# Shaping a nanobody against L-dopachrome isomerase

The surface this nanobody covers on L-dopachrome isomerase from Eubacteriales consists of the start of a helix and several neighboring loops. It mixes acidic and basic side chains with small nonpolar patches and exposed backbone. All structures and binding outcomes described here are computed predictions, and none comes from an experiment.

Target sequence: MPYISTKTNITIPKEKELIIKERLGKAIAILPGKSESWLMLSFEGDVSLYFQGKSDKPIAFVEVKLFGKSGNEAYNKLTSEISNILKEELSIDPGQIYVKYEEVSHWGYNGSNF

Starting nanobody: DVQLVESGGGLVQPGGSLRLSCAASGFTFSDYHMGWFRQAPGKEREFIGAIQAKVPLTYYAISERGRFTISRDNSKNTLYLQMNSLRPEDTAVYYCAALRPSPRAYFLESDFQYWGQGTLVTVSS

Structure prediction before any mutation:
């Protein structure tokens, strides 16, 4: 049960959002036991973002929330893949990307918790 | 009174080049994403690409094959389209358009608030 949200200070073209959605769907399997079947995604373009006090380069802040835990090695691989996806599809330098992970112990679906 | 005025269209032979300009007035040019569209006779208007307002980033439609380059000069309030290796299929009316950035913008035609009247490019052998 993973959720990935992406915020960026650039406009995300519709065609690119669909490609990124597909690539993130494949990438979530890097986390053991996670799959696109349980993945939720959100995107926010043209948001006000500052990094190192500046906003004159493309910036992205990515949050990955998951039920349960995964290992540090899996998180590092997913960070690499997310960074590559945003670099290739949106031309955002990986040095302008944060990927944040949150392990949660309470997750609801279909009217009840797991 | 917002105005976008395209210029530089005309008749060109296949394989030739043209540079289109779009002069903007009546709004803060540097705050807007700027885009190019074209409409061939009997066809729907087609997105070519857009250049972002605040970052040096240009996006081209996936159908674009690298023959066109979009640039802007904020000091002159002018958007440009450099077209190379022109083909008869490039014959169309070319439009510039302006988009105010928002979280709901996707570079869809409906996202652009201001439009020029267009300039005709004819590519014929």
């Amino acid at each position: 049960m993973p959720y990935i949200s992406t915020k960026t200070n650039i406009t995300i073209p519709k065609e690119k959002e669909l490609i990124i959605k597909e690539r993130l769907g494949k990438a979530i399997a890097i986390l053991p036991g996670k799959s696109e079947s349980w993945l939720m995604l959100s995107f926010e373009g043209d948001v006000s973002l500052y990094f190192q006090g500046k906003s004159d380069k493309p910036i992205a802040f990515v949050e990955v929330k998951l039920f349960g835990k995964s290992g540090n090695e899996a998180y590092n691989k997913l960070t690499s893949e997310i960074s590559n996806i945003l670099k290739e599809e949106l031309s955002i330098d990986p040095g302008q990307i944060y990927v944040k992970y949150e392990e949660v112990s309470h997750w609801g679906y279909n009217g009840s918790n797991f | 009174d917002v105005q976008l005025v395209e210029s530089g269209g005309g008749l060109v032979q296949p394989g030739g080049s043209l540079r289109l300009s779009c002069a903007a007035s009546g709004f803060t040019f540097s705050d807007y994403h700027m885009g190019w569209f074209r409409q061939a006779p009997g066809k729907e208007r087609e997105f070519i690409g857009a250049i972002q307002a605040k970052v040096p980033l240009t996006y081209y439609a996936i159908s674009e094959r690298g023959r066109f380059t979009i640039s802007r000069d904020n000091s002159k309030n002018t958007l440009y389209l450099q077209m190379n290796s022109l083909r008869p299929e490039d014959t169309a009316v070319y439009y510039c358009a302006a988009l105010r950035p928002s979280p709901r913008a996707y570079f869809l035609e409906s996202d652009f608030q201001y439009w020029g009247q267009g300039t005709l490019v004819t590519v014929s052998s």

Residues are numbered sequentially along each chain, without an antibody numbering scheme.

In the starting model, the binder's H33 in CDR1 hydrogen-bonds to target T11 and D46. In CDR2, Q52 and L57 meet target I10, V55 lies against target D56 to P58, and Y59 reaches the start of the helix. In CDR3, P101 rests on target D46, while Y106, F107 and L108 gather around target T11, P13, K14 and E17.

Each round makes a substitution in the template, the best design so far, and is compared with it.

## Round 1: D111E

Q: What happens when D111E lengthens an acidic side chain in CDR3?

A: Predicted binding is reduced, so the starting design remains the template. D111 has no stable contact with the target, and the variant cannot be placed reliably. The contacts do not explain this loss.

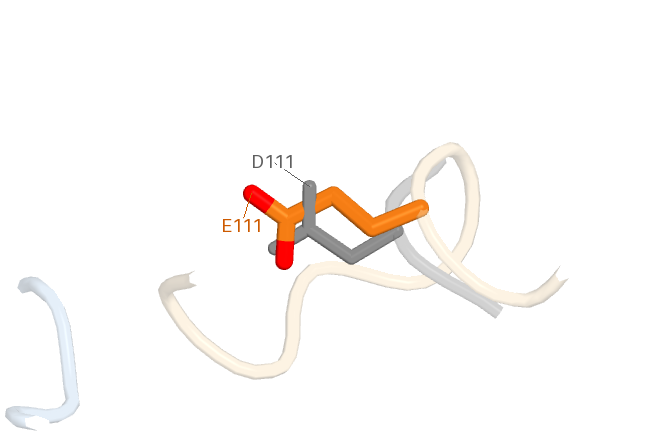
D111E, with the old side chain gray and the new one orange; target residues, blue in close-ups, are too distant to be drawn here. Each close-up shows one of several predicted models, with close polar atoms joined by dashes; the discussion ignores those that don't recur across predictions.

## Round 2: Y59E

Q: How does the design respond to Y59E, which puts an acid in CDR2?

A: It ranks far lower, and Y59 stays. The tyrosine lies against target P13 and K16 and hydrogen-bonds to E15. The variant's binding geometry is uncertain, but glutamate probably gives up the ring's packing while bringing a negative charge near target E15.

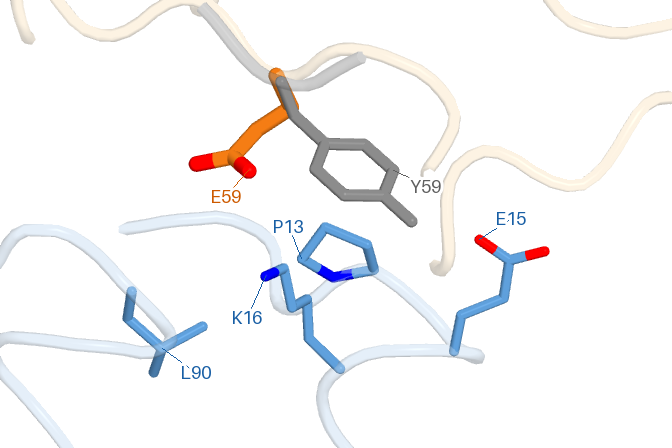
Y59E beside target P13, E15, K16 and L90.

## Round 3: Y59L

Q: What about a nonpolar side chain at the same position, Y59L?

A: This is predicted to impair binding severely and is dropped. No dependable model of the complex emerges. Leucine has neither the flat ring that covers target P13 and K16 nor a hydroxyl for E15, suggesting that hydrophobicity alone is insufficient here.

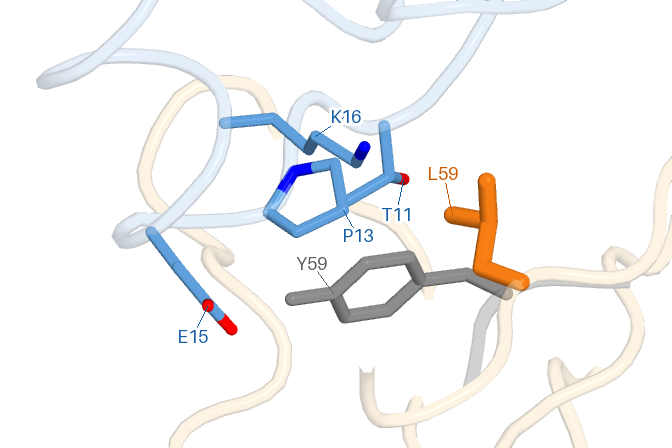
Y59L with target T11, P13, E15 and K16.

## Round 4: Y106D

Q: Y106D exchanges a CDR3 ring for a short acid. How does it fare?

A: The calculation strongly disfavors it, and the template stands. Y106 contacts target K14 and E17, hydrogen-bonding to E17 and, backbone to backbone, to K14. The new contacts are unresolved, but aspartate would offer less packing surface and is likely to repel target E17.

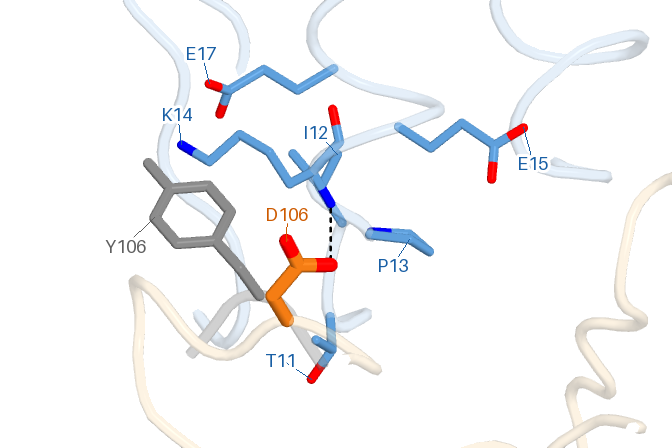
Y106D among target T11, I12, P13, K14, E15 and E17.

## Round 5: F107H

Q: What does a smaller, more polar CDR3 ring do in F107H?

A: The variant is expected to be a weaker binder, so F107 remains. Phenylalanine rests on target T11 and P13, whereas histidine's placement is uncertain. Aromatic rings often stack well on proline, and histidine may pay more to shed water there while covering less surface.

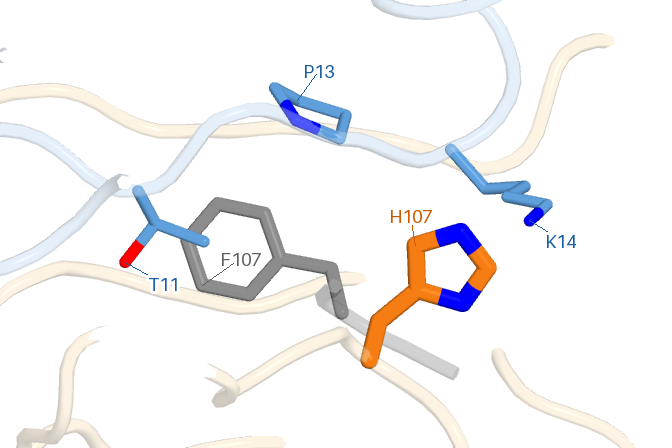
F107H near target T11, P13 and K14.

## Round 6: A105L

Q: A105L adds nonpolar bulk to CDR3. What follows?

A: Predicted binding falls sharply, and alanine is retained. A105 only grazes target T11, I12 and D46, and the leucine variant has no well-defined fit. Light contact need not mean spare room: a larger side chain may crowd the target or displace the loop.

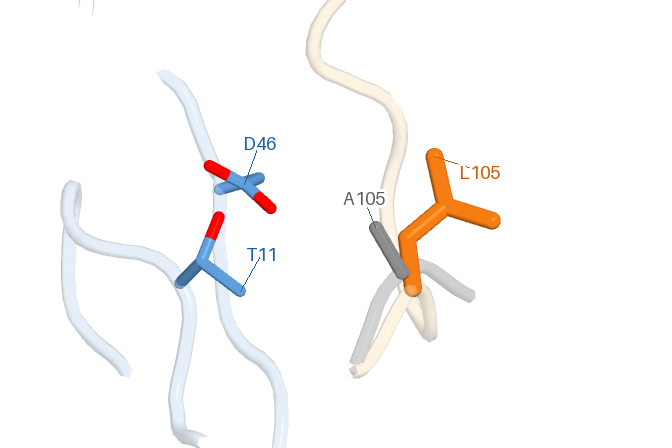
A105L next to target T11 and D46.

## Round 7: H33K

Q: What is the effect of a positive charge in CDR1, through H33K?

A: The design ranks much lower and is set aside. H33 hydrogen-bonds to both target T11 and D46, while no trustworthy arrangement is found with lysine. Although lysine could attract the aspartate, its flexible chain probably cannot reproduce the ring's bridging geometry.

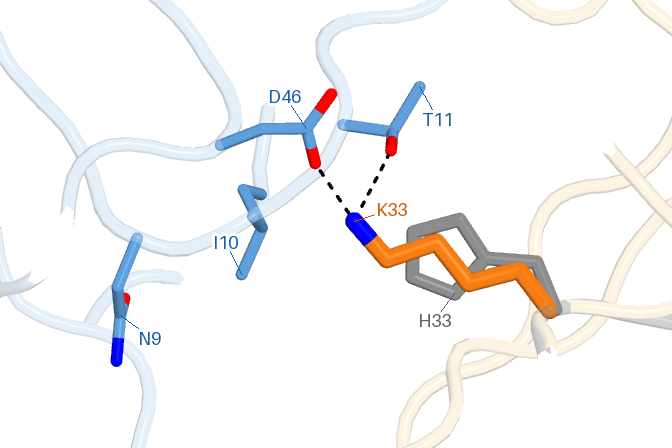
H33K with target N9, I10, T11 and D46.

## Round 8: L57V

Q: How does shortening a nonpolar CDR2 side chain with L57V play out?

A: Predicted binding is essentially unchanged, and the template keeps L57. Leucine touches target I10, whereas valine touches target P58. Meanwhile, binder V55 picks up target I10 and lets go of D56, so the packing appears to be redistributed without net benefit.

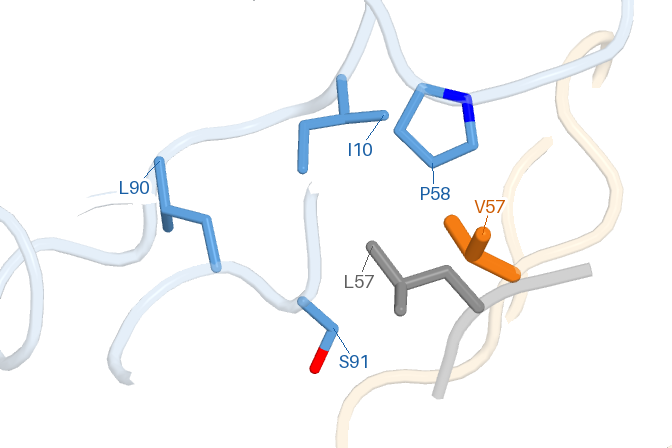
L57V amid target I10, P58, L90 and S91.

## Round 9: L108K

Q: L108K turns a nonpolar CDR3 residue into a basic one. What is the result?

A: A much weaker binder is expected, so L108 stays. Leucine leans on target K14, presumably along its hydrocarbon stem. The variant's position is unclear, but setting one lysine against another plausibly replaces packing with repulsion.

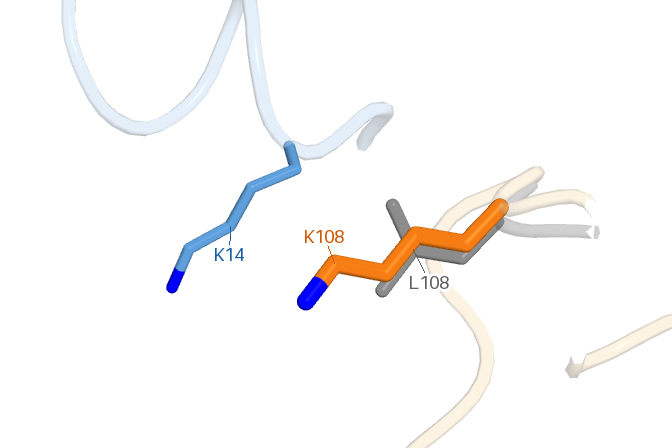
L108K beside target K14.

## Round 10: S102K

Q: And what does lysine do elsewhere in CDR3, as S102K?

A: The design ranks about the same and is not carried forward. Serine and lysine both merely brush target G45 and D46. No salt bridge appears, a reminder that a nearby opposite charge does not guarantee pairing.

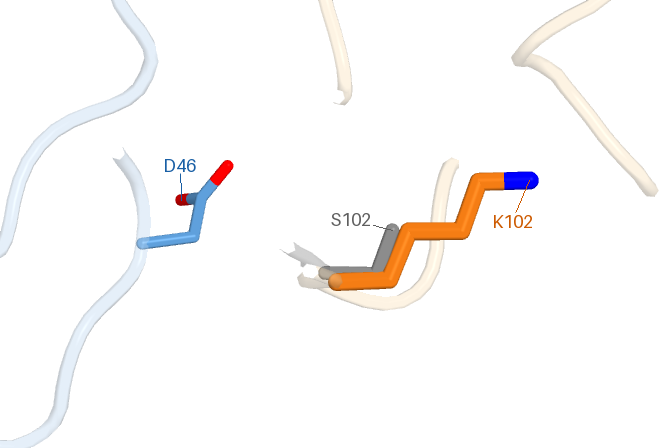
S102K near target D46.

## Round 11: V55Q

Q: V55Q places a longer, polar side chain in CDR2. How does it compare?

A: Predicted binding is greatly improved, and this design becomes the template. Valine contacts target D56, K57 and P58. Glutamine gives up D56, keeps the other two, adds target N9 and I10, and hydrogen-bonds to the backbone of target S55. Its reach and amide tip seem to let it engage two target loops at once.

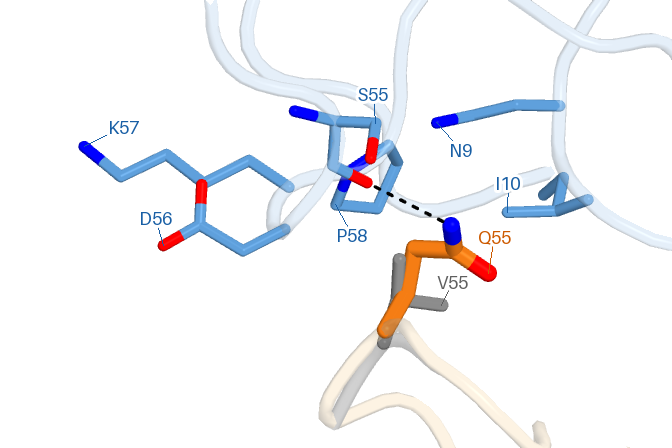
V55Q with target N9, I10, S55, D56, K57 and P58.

## Round 12: Y59F

Q: What happens when Y59F removes just a hydroxyl from CDR2?

A: The substitution is predicted to impair binding, so tyrosine is kept. Phenylalanine still meets target P13 but loses the hydrogen bond to E15 and the packing against K16. Alongside the larger losses with glutamate and leucine, this suggests that ring and hydroxyl both contribute.

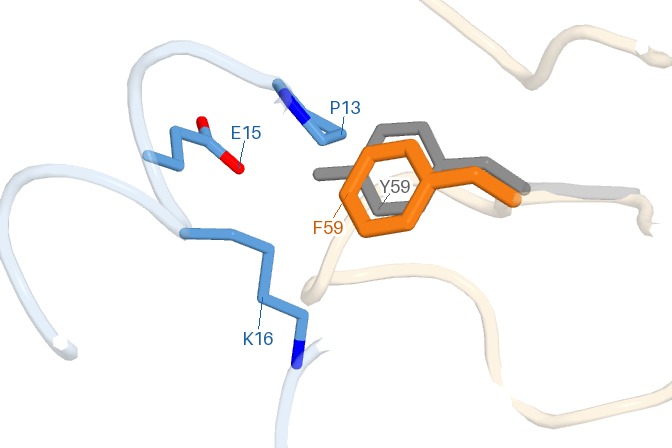
Y59F beside target P13, E15 and K16.

## Round 13: Q55T

Q: Q55T keeps this CDR2 position polar but makes it short and branched. Where does it rank?

A: Far lower, and Q55 remains. The threonine variant cannot be positioned with confidence. Shaped much like valine, threonine is probably too short to span from target N9 and I10 to the backbone of target S55, as glutamine does.

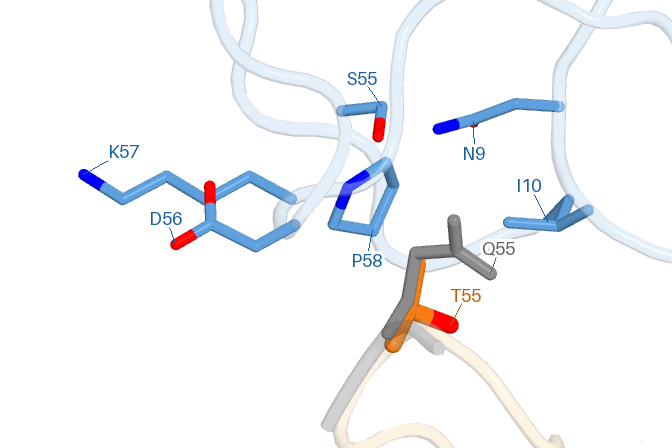
Q55T among target N9, I10, S55, D56, K57 and P58.

## Round 14: Q52N

Q: What comes of Q52N, which shortens a CDR2 amide by one carbon?

A: It is heavily disfavored by the calculation and is discarded. Q52 lies against target I10 and hydrogen-bonds to the backbone of T11. Asparagine's contacts are uncertain, but it likely falls short of that backbone, which cannot move to meet it as easily as a side chain could.

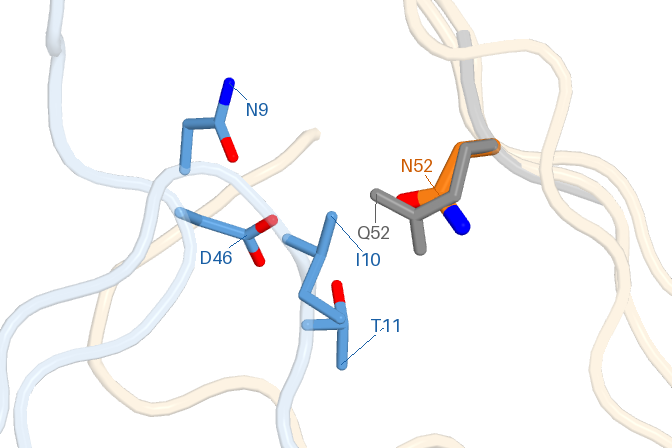
Q52N with target N9, I10, T11 and D46.

## Round 15: Y106R

Q: Y106R replaces a CDR3 ring with a long, basic side chain. What is the outcome?

A: The design is expected to be a much stronger binder and becomes the template, with Q55 retained. Arginine preserves tyrosine's packing against target K14 and E17 and the backbone hydrogen bond with K14. It forms a salt bridge with target E17, contacts I12 and hydrogen-bonds to the backbone of F43. Binder P103 also gains a backbone-to-backbone hydrogen bond with target G45.

The contrast with aspartate suggests that complementary charge matters here, though the added reach and backbone bonds may also contribute.

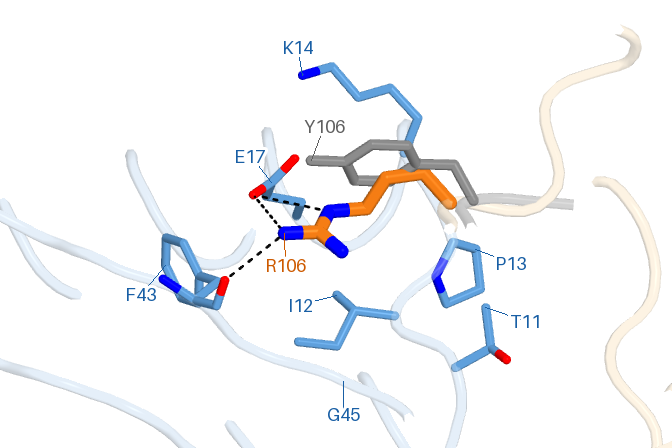
Y106R amid target T11, I12, P13, K14, E17, F43 and G45.

## Round 16: P103H

Q: What does exchanging a CDR3 proline for histidine, P103H, do?

A: Predicted binding stays about level, and the template keeps P103. Histidine retains the backbone pairing with target G45, adds another hydrogen bond to that backbone and touches target V47. However, binder S102 loses its backbone hydrogen bond to target D46, so gains and losses may cancel.

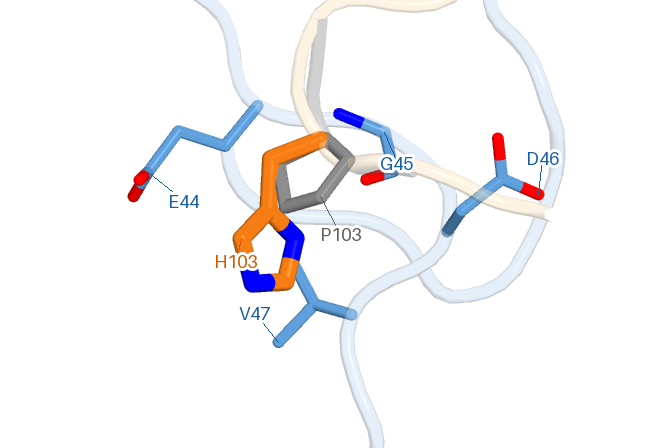
P103H beside target E44, G45, D46 and V47.

## The resulting design

The best design carries V55Q/Y106R. It ranks far higher than the starting nanobody, and its interface is predicted with confidence.

Final sequence: DVQLVESGGGLVQPGGSLRLSCAASGFTFSDYHMGWFRQAPGKEREFIGAIQAKQPLTYYAISERGRFTISRDNSKNTLYLQMNSLRPEDTAVYYCAALRPSPRARFLESDFQYWGQGTLVTVSS

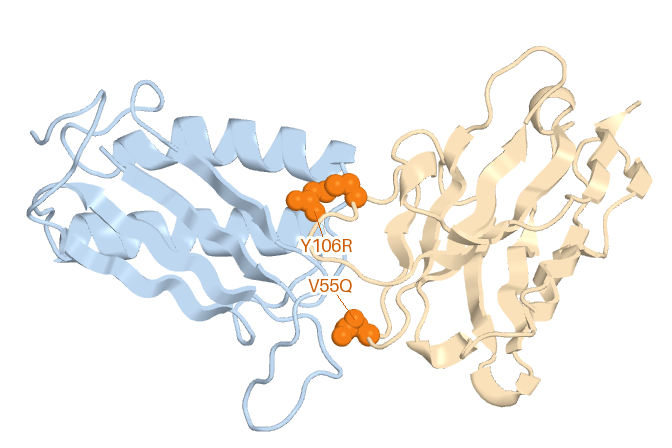
The whole final complex, with the target pale blue, the binder pale orange and the V55Q/Y106R side chains as orange spheres.

## What this target wants from a binder

The predictions favor long polar side chains that pack along the target and hydrogen-bond to its backbone. Binder Q52 reaches target T11, Q55 reaches target S55, and R106 reaches target F43 while pairing with E17.

Around these, the calculation prefers histidine at binder position 33 to bridge target T11 and D46, tyrosine at 59 for target P13, E15 and K16, phenylalanine at 107 against target T11 and P13, and leucine at 108 against target K14. Small alanine is preferred at binder position 105. Binder positions 57, 102 and 103 each tolerate the one alternative tried, without predicted gain.

The predictions argue against placing acids near target E15 or E17, setting lysine against target K14, shortening the glutamines at 52 and 55, or adding bulk at 105. Even conservative substitutions such as Y59F and D111E are disfavored, so chemical similarity alone is a poor guide on this surface.